An aspartate on a helix, its charge set beside a patch of valines, marked this site on the S-adenosylmethionine decarboxylase proenzyme from Herbidospora. The binder was a nanobody, numbered here sequentially along its chain rather than by an antibody scheme. All structures and binding outcomes came from computation, and none was measured.

Target sequence: MTVAVGEFAGCHVLAELRGVDAGLLDDLAHLEVALKRALAASGATILEMSSHRFVPQGVTILALLAESHASLHTYPEHAAVFVDVFTCGAADPRTAVDLLTHELQPGQVTVQVIRRGDTPPEASA

Starting nanobody: QVQLQESGGGLVQAGGSLRLSCAASGGTFSIKAMGWFRQAPGKEREFVAASSVKYDLTYYADSVRGRFTISRDNAKNTVYLEMNSLKPEDTAVYYCAALTKWPALTKNLEEYDFWGQGTQVTVSS

Here is the predicted structure of the unmutated complex.
């Protein structure tokens, strides 16, 4: 991903990870570490993180990035998690999803990649 | 398209070692992961090990963890499987496979697009 910082252009990856160990999806501390590592490796800069633990289970983690945002919304009862990673500039959201996929070891992943803003026509070939 | 050539199979006594190689050619920049699957007579093909091309991430079936090591030489587009402490139950045809789709579910057989012809490994007791 070579989009320059400050331009109105970004890449948004929406991922659904299924068949993930339910215990992992309720482990807020582990998930925060995993998300931080994945985002750092993608080239993103984390400004703030917020999280919430739900009753009886499940967590949400939101990350404010210099390059936009990322989030996890887990559903241990479905062995599933929604992952959003939207970045502008040099950060690569696909890298973050790759590393989260490695960490969480899902049995199935569904993704959509959305180019947003003023993306160059030649890059869409 | 991607073409895969395996080598290194053979007959070995239990407790012995073998090193398999798989060289990829044609369209190799599209490869996201390379891995090994095996099929014993009368059984379904099963995952053994895989390596991501972009990262130093490796994946192993539980039955081979600690005994087998996968490695990659990016300059040669070649993946290796070092098999140690071999057991009779490791006897199978070993297939090299390449996965070109993103995201890479490296353990899932149906996600692999290209396959080698297979190389026989026979472990005698």
């Amino acid at each position: 991903m070579t989009v320059a910082v400050g331009e109105f252009a970004g890449c948004h990856v929406l991922a659904e990870l299924r068949g993930v160990d339910a215990g992992l999806l309720d482990d807020l501390a582990h998930l925060e570490v995993a998300l931080k590592r994945a985002l750092a490796a993608s080239g993103a800069t984390i400004l703030e993180m917020s999280s919430h633990r739900f009753v009886p289970q499940g967590v949400t983690i939101l990350a404010l990035l210099a390059e936009s945002h990322a989030s996890l919304h887990t559903y241990p009862e479905h062995a599933a998690v929604f992952v959003d990673v939207f970045t502008c500039g040099a950060a690569d959201p696909r890298t973050a999803v790759d590393l989260l996929t490695h960490e969480l070891q899902p049995g199935q992943v569904t993704v959509q990649v959305i180019r947003r803003g003023d993306t160059p026509p030649e890059a869409s070939a | 398209q991607v073409q895969l050539q395996e080598s290194g199979g053979g007959l070995v006594q239990a407790g012995g070692s073998l090193r398999l190689s798989c060289a990829a050619s044609g369209g190799t920049f599209s490869i996201k992961a390379m891995g090994w699957f095996r099929q014993a007579p009368g059984k379904e093909r099963e995952f053994v090990a895989a390596s991501s091309v972009k990262y130093d991430l490796t994946y192993y079936a539980d039955s081979v963890r600690g005994r087998f090591t996968i490695s990659r030489d990016n300059a040669k587009n070649t993946v290796y499987l070092e098999m140690n402490s071999l057991k009779p139950e490791d006897t199978a045809v070993y297939y090299c496979a390449a996965l070109t789709k993103w995201p890479a579910l490296t353990k899932n057989l149906e996600e692999y697009d290209f396959w080698g012809q297979g190389t026989q490994v026979t472990v005698s007791s």

At the start, the binder's CDR2 lay along the target helix: K54 formed a salt bridge with target D92 and a hydrogen bond to T95, Y55 hydrogen-bonded to target T95 and D98, and L57 and Y59 met target H102. In CDR3, W102 and P103 covered the valines, while L105, K107 and N108 reached the target stretch from Q105 to V109. Each step mutated the current lead, the best nanobody up to that point.

Step 1, L57A+W102F, gave a far poorer predicted binder. Binder L57 had rested against target H102, and W102 had sat among target V13, R94, V97, V111 and V113 while hydrogen-bonding to D98. Both side chains became smaller, and the variant could not be placed reliably, so neither mutation could be singled out.

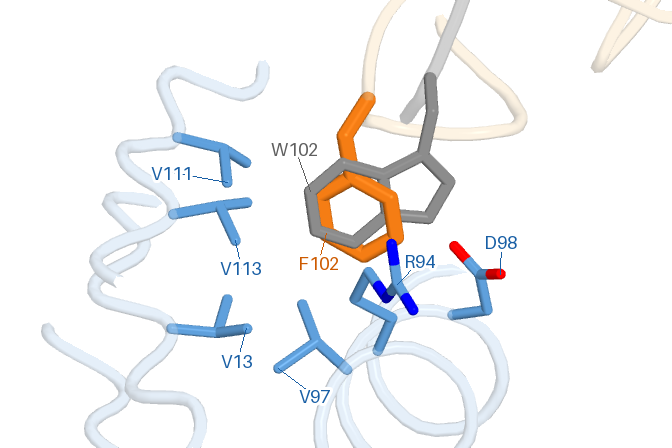
W102F is shown among target V13, R94, V97, D98, V111 and V113, with the old side chain gray, the new one orange and target residues blue. Each close-up shows one of several predicted models, with close polar atoms joined by dashes; the text counts only contacts that most of the models share.

With L57Y+Y59Q in step 2, predicted affinity was much lower. Both original side chains had touched target H102, Y59 also through a hydrogen bond. No dependable pose emerged, but adding a ring at one position and removing one at the other may have spoiled the fit around the histidine.

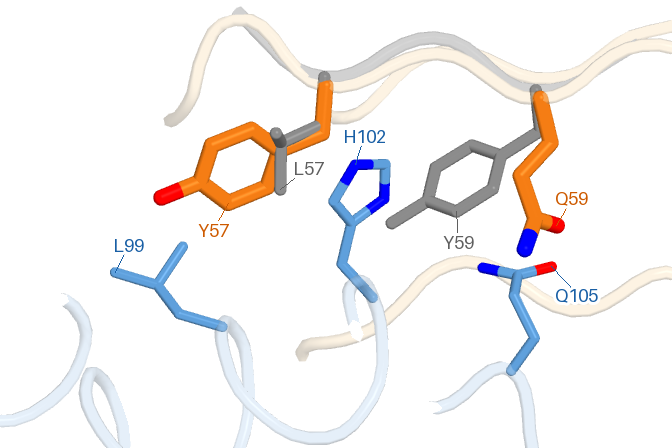
L57Y+Y59Q is laid onto the earlier pose beside target L99, H102 and Q105.

Step 3 tried L57N+P103D, and predicted affinity fell sharply. Binder P103 had lain against target V109 and V111, and L57 against target H102. The new contacts were uncertain, although a carboxylate facing valines would probably shed water without finding a partner.

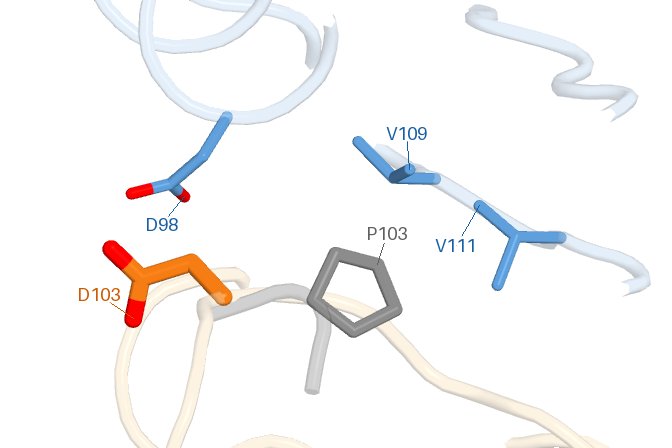
P103D appears with target D98, V109 and V111.

Y59H+N108E, in step 4, made a much poorer predicted binder. Binder Y59 had hydrogen-bonded to target H102, and N108 to the backbone of target G107. Histidine has a shorter reach than tyrosine, and glutamate lacks asparagine's donor group. Either could have mattered, but the model settled on no convincing arrangement.

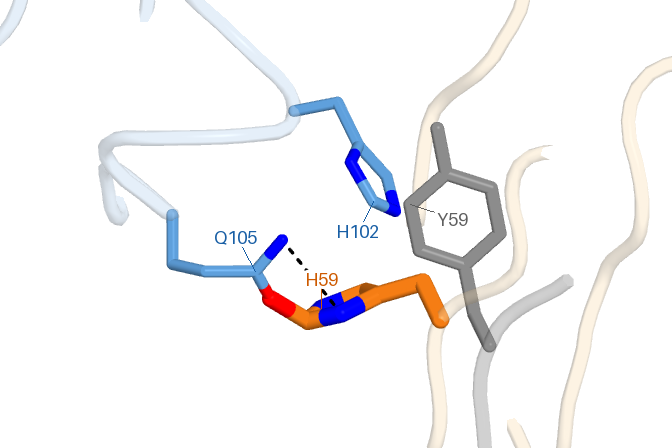
Y59H is drawn beside target H102 and Q105.

In step 5, W102E+L105F left predicted affinity far lower. Binder W102 had covered the valine patch, and L105 had touched target Q108 and V109. The pose was unresolved; glutamate plausibly suited neither the nonpolar patch nor the like charge of target D98, though the bulkier F105 may have contributed.

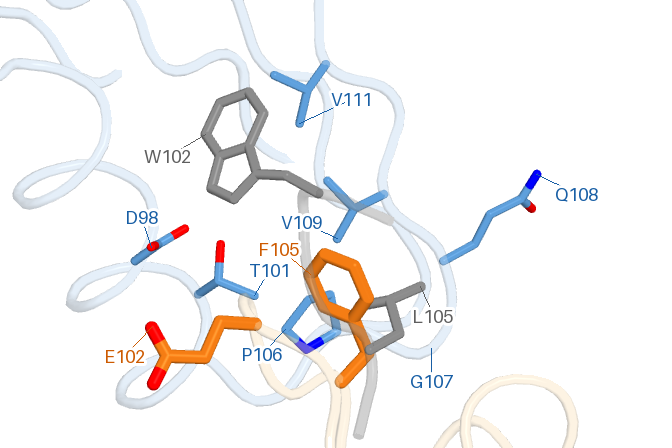
W102E+L105F is shown with target residues including D98, Q108, V109 and V111.

Step 6, K32I+W102F, gave a better predicted binder, and both mutations were carried forward in the current lead. Binder position 32, in CDR1, had no lasting target contact before or after. F102 kept tryptophan's neighbours and leaned on target D98, though it could not hydrogen-bond to it. That aspartate instead bonded to the backbone of binder A104 and gained contact with L105, which left target Q108 and V109. Binder N108 gained a hydrogen bond to the target V109 backbone, while Y59 lost its bond to target H102.

The smaller ring may have let CDR3 settle against the helix, but its effect was not separated from that of K32I. The result also cast suspicion on L57A in step 1.

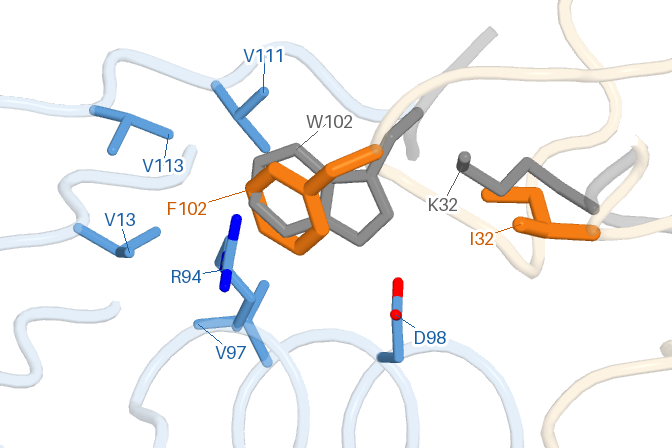
K32I+W102F is shown with target V13, R94, V97, D98, V111 and V113.

Step 7 added L105R+T106W, and predicted affinity was far lower than for the new lead. Binder L105 had lain against target D98 and H102, while T106 only grazed target V109. Arginine might in principle pair with the aspartate, but no reliable pose supported that, and the larger side chains may have crowded the loop.

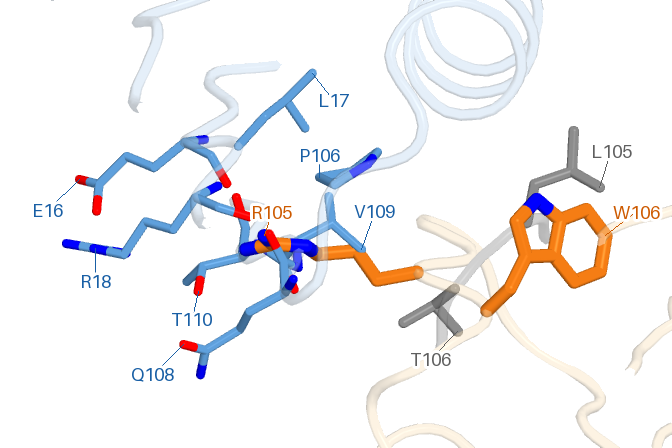
L105R+T106W is overlaid on the earlier pose near target residues including E16, R18, Q108 and V109.

The step 8 variant, Y59I+L105I, was a much poorer predicted binder. Binder Y59 had only brushed target H102 and Q105, whereas L105 sat against target D98 and H102. Isoleucine branches closer to the backbone than leucine and may have fitted less well there, although the paired mutations and uncertain placement left the cause open.

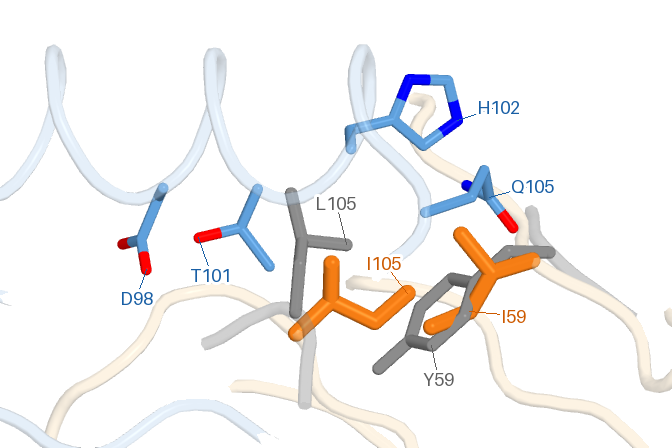
Y59I+L105I is laid onto the earlier pose with target D98, T101, H102 and Q105.

Y55R+T58Y followed in step 9 and lowered predicted affinity greatly. Binder Y55 had spread across target T95, D98 and L99, hydrogen-bonding to D98, and T58 had bonded to target H102 through its backbone. Since tyrosine at 58 would retain those backbone atoms, losing the ring at 55 seemed the likelier cause, though no trustworthy pose was available to check.

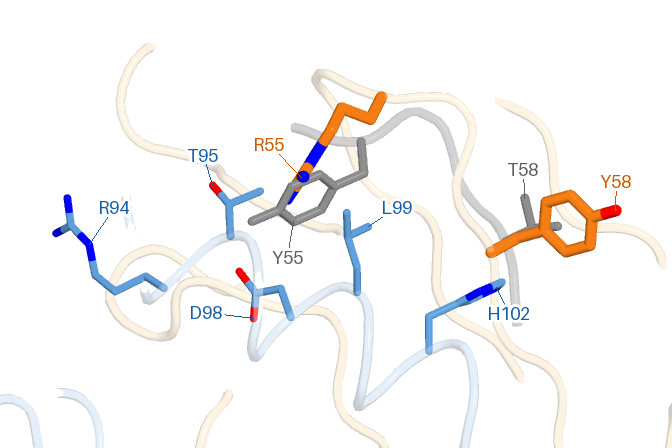
Y55R+T58Y is superposed on the earlier pose beside target R94, T95, D98, L99 and H102.

Step 10 tested Y55F alone, which produced a far poorer predicted binder. The mutation kept the ring and removed only the hydroxyl, yet the nanobody could no longer be positioned with confidence. This suggested that the hydrogen bond to target D98 was central to the tyrosine's role.

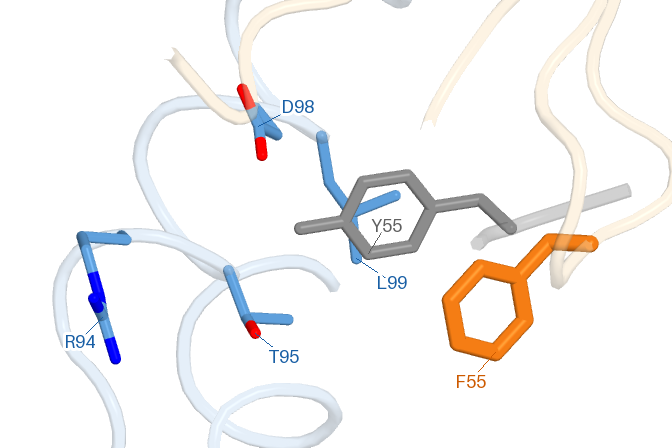
Y55F is laid onto the earlier pose with target R94, T95, D98 and L99.

With L57A by itself in step 11, predicted affinity was much lower. Alanine still touched target H102, and binder Y59 gained contact with target Q105 and P106, including a hydrogen bond to the latter's backbone. However, binder L105 left target D98, and N108 lost its bond to the target V109 backbone. A methyl group probably covered the histidine too sparsely, and this mutation could have accounted for step 1.

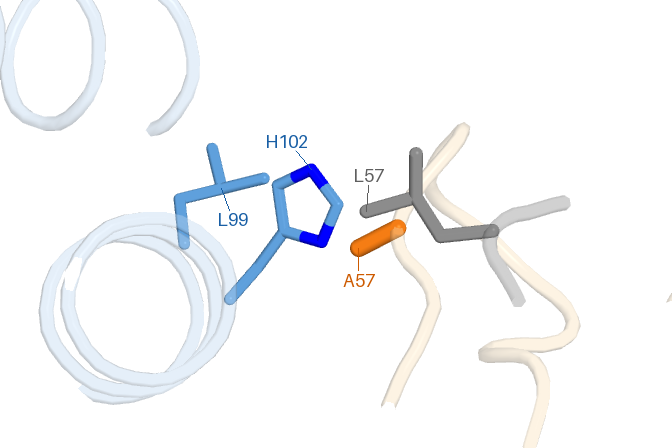
L57A appears beside target L99 and H102.

Step 12, T106P, yielded a poorer predicted binder, by a smaller margin. Threonine's light touch on target V109 disappeared, binder L105 shifted from target D98 to V109, and binder N108 lost its bond to that valine's backbone. Proline made no lasting contact itself, so its restricted backbone may have drawn CDR3 away from the helix.

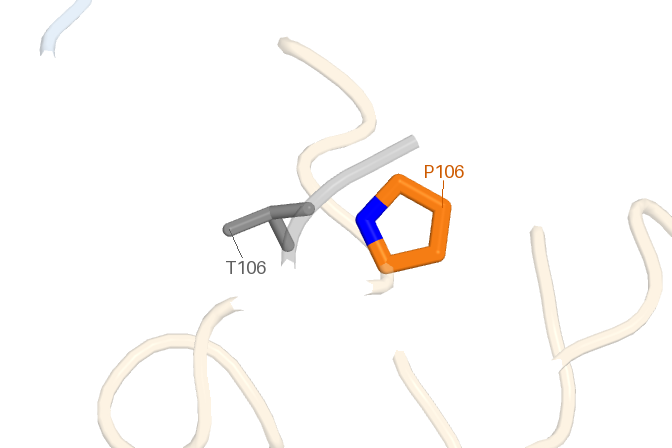
T106P is shown with the old binder laid onto the new pose and no target residue near enough to draw.

In step 13, L57I lowered predicted affinity steeply. Isoleucine met target H102 as leucine had, and nothing else was gained or lost, so the contacts did not explain the drop. Together with L57A, it suggested that leucine's particular shape mattered beyond its nonpolar character.

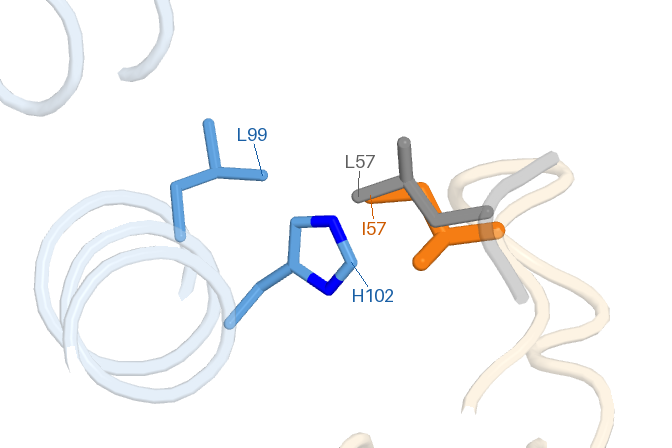
L57I is drawn with target L99 and H102.

L105T, in step 14, made a far poorer predicted binder. Leucine had spanned target D98 and H102, a helical turn apart, and the variant found no clear binding position. Threonine, shorter and more polar, probably could not cover that surface.

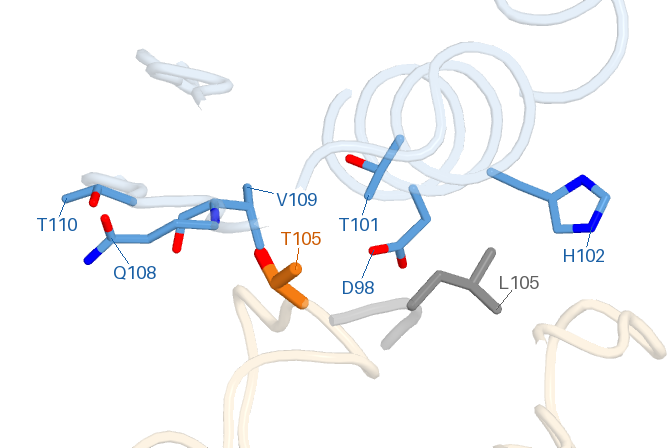
L105T is overlaid on the earlier pose near target residues including D98, T101, H102 and V109.

Step 15 combined Y55A+L57Q, and predicted affinity was much lower. Alanine removed the ring and hydroxyl that had engaged target T95, D98 and L99, and glutamine replaced the leucine at target H102 with a polar side chain. The new contacts could not be established, but the result agreed with the single mutations at both positions.

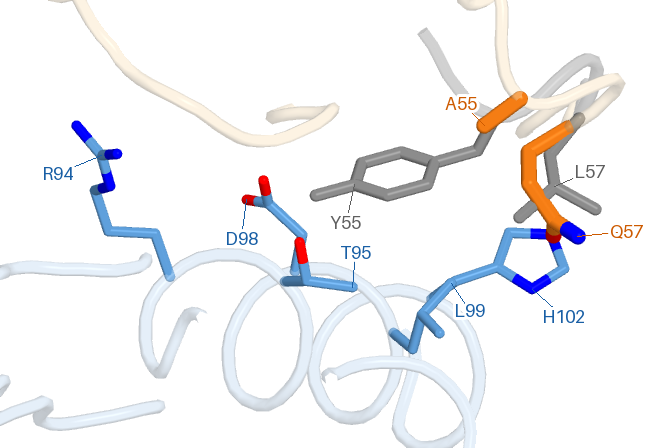
Y55A+L57Q is laid onto the earlier pose beside target R94, T95, D98, L99 and H102.

With S52P in step 16, predicted affinity was higher, and the variant became the current lead. Neither serine nor proline at this CDR2 position touched the target consistently. Nearby, binder K54 regained the salt bridge to target D92 and the hydrogen bond to T95 seen at the start. Binder L105 added contact with target T101, while N108 lost its bond to the target V109 backbone. Proline may have acted indirectly, holding CDR2 in a shape that presented the lysine well.

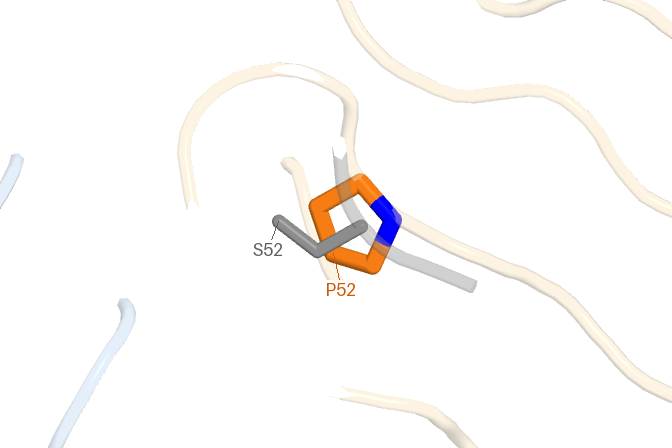
S52P is shown with no target residue close enough to draw.

The best design overall was K32I+S52P+W102F, a far better predicted binder than the starting nanobody, with an interface modelled at moderate confidence.

Final nanobody: QVQLQESGGGLVQAGGSLRLSCAASGGTFSIIAMGWFRQAPGKEREFVAASPVKYDLTYYADSVRGRFTISRDNAKNTVYLEMNSLKPEDTAVYYCAALTKFPALTKNLEEYDFWGQGTQVTVSS

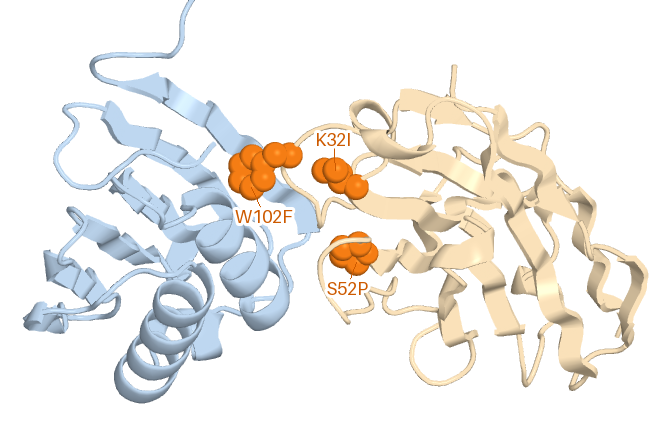
The whole final complex is shown with the target pale blue, the binder pale orange and the side chains that differ from the start as orange spheres.

The predictions favored a binder that surrounded target D98 and covered the neighbouring valines. In CDR2, that meant tyrosine at 55, with its hydroxyl available to D98, and leucine at 57 against target H102. Lysine at 54 paired with target D92, though it was never varied. The binder T58 backbone bonded to target H102, and Y59 reached target Q105 and the P106 backbone. In CDR3, the favored arrangement placed an aromatic ring at 102 and proline at 103 on the valine patch, the A104 backbone at target D98, and leucine at 105 across target D98, T101 and H102. Away from direct contact, proline helped at binder position 52, while the contribution of I32 remained unknown.

The predictions argued against removing the binder's hydroxyl at 55, shortening or rebranching the leucine at 57, and placing threonine at 105 or proline at 106. Acidic side chains facing the valines and replacements for Y59 also looked unfavorable, although that evidence came only from paired mutations.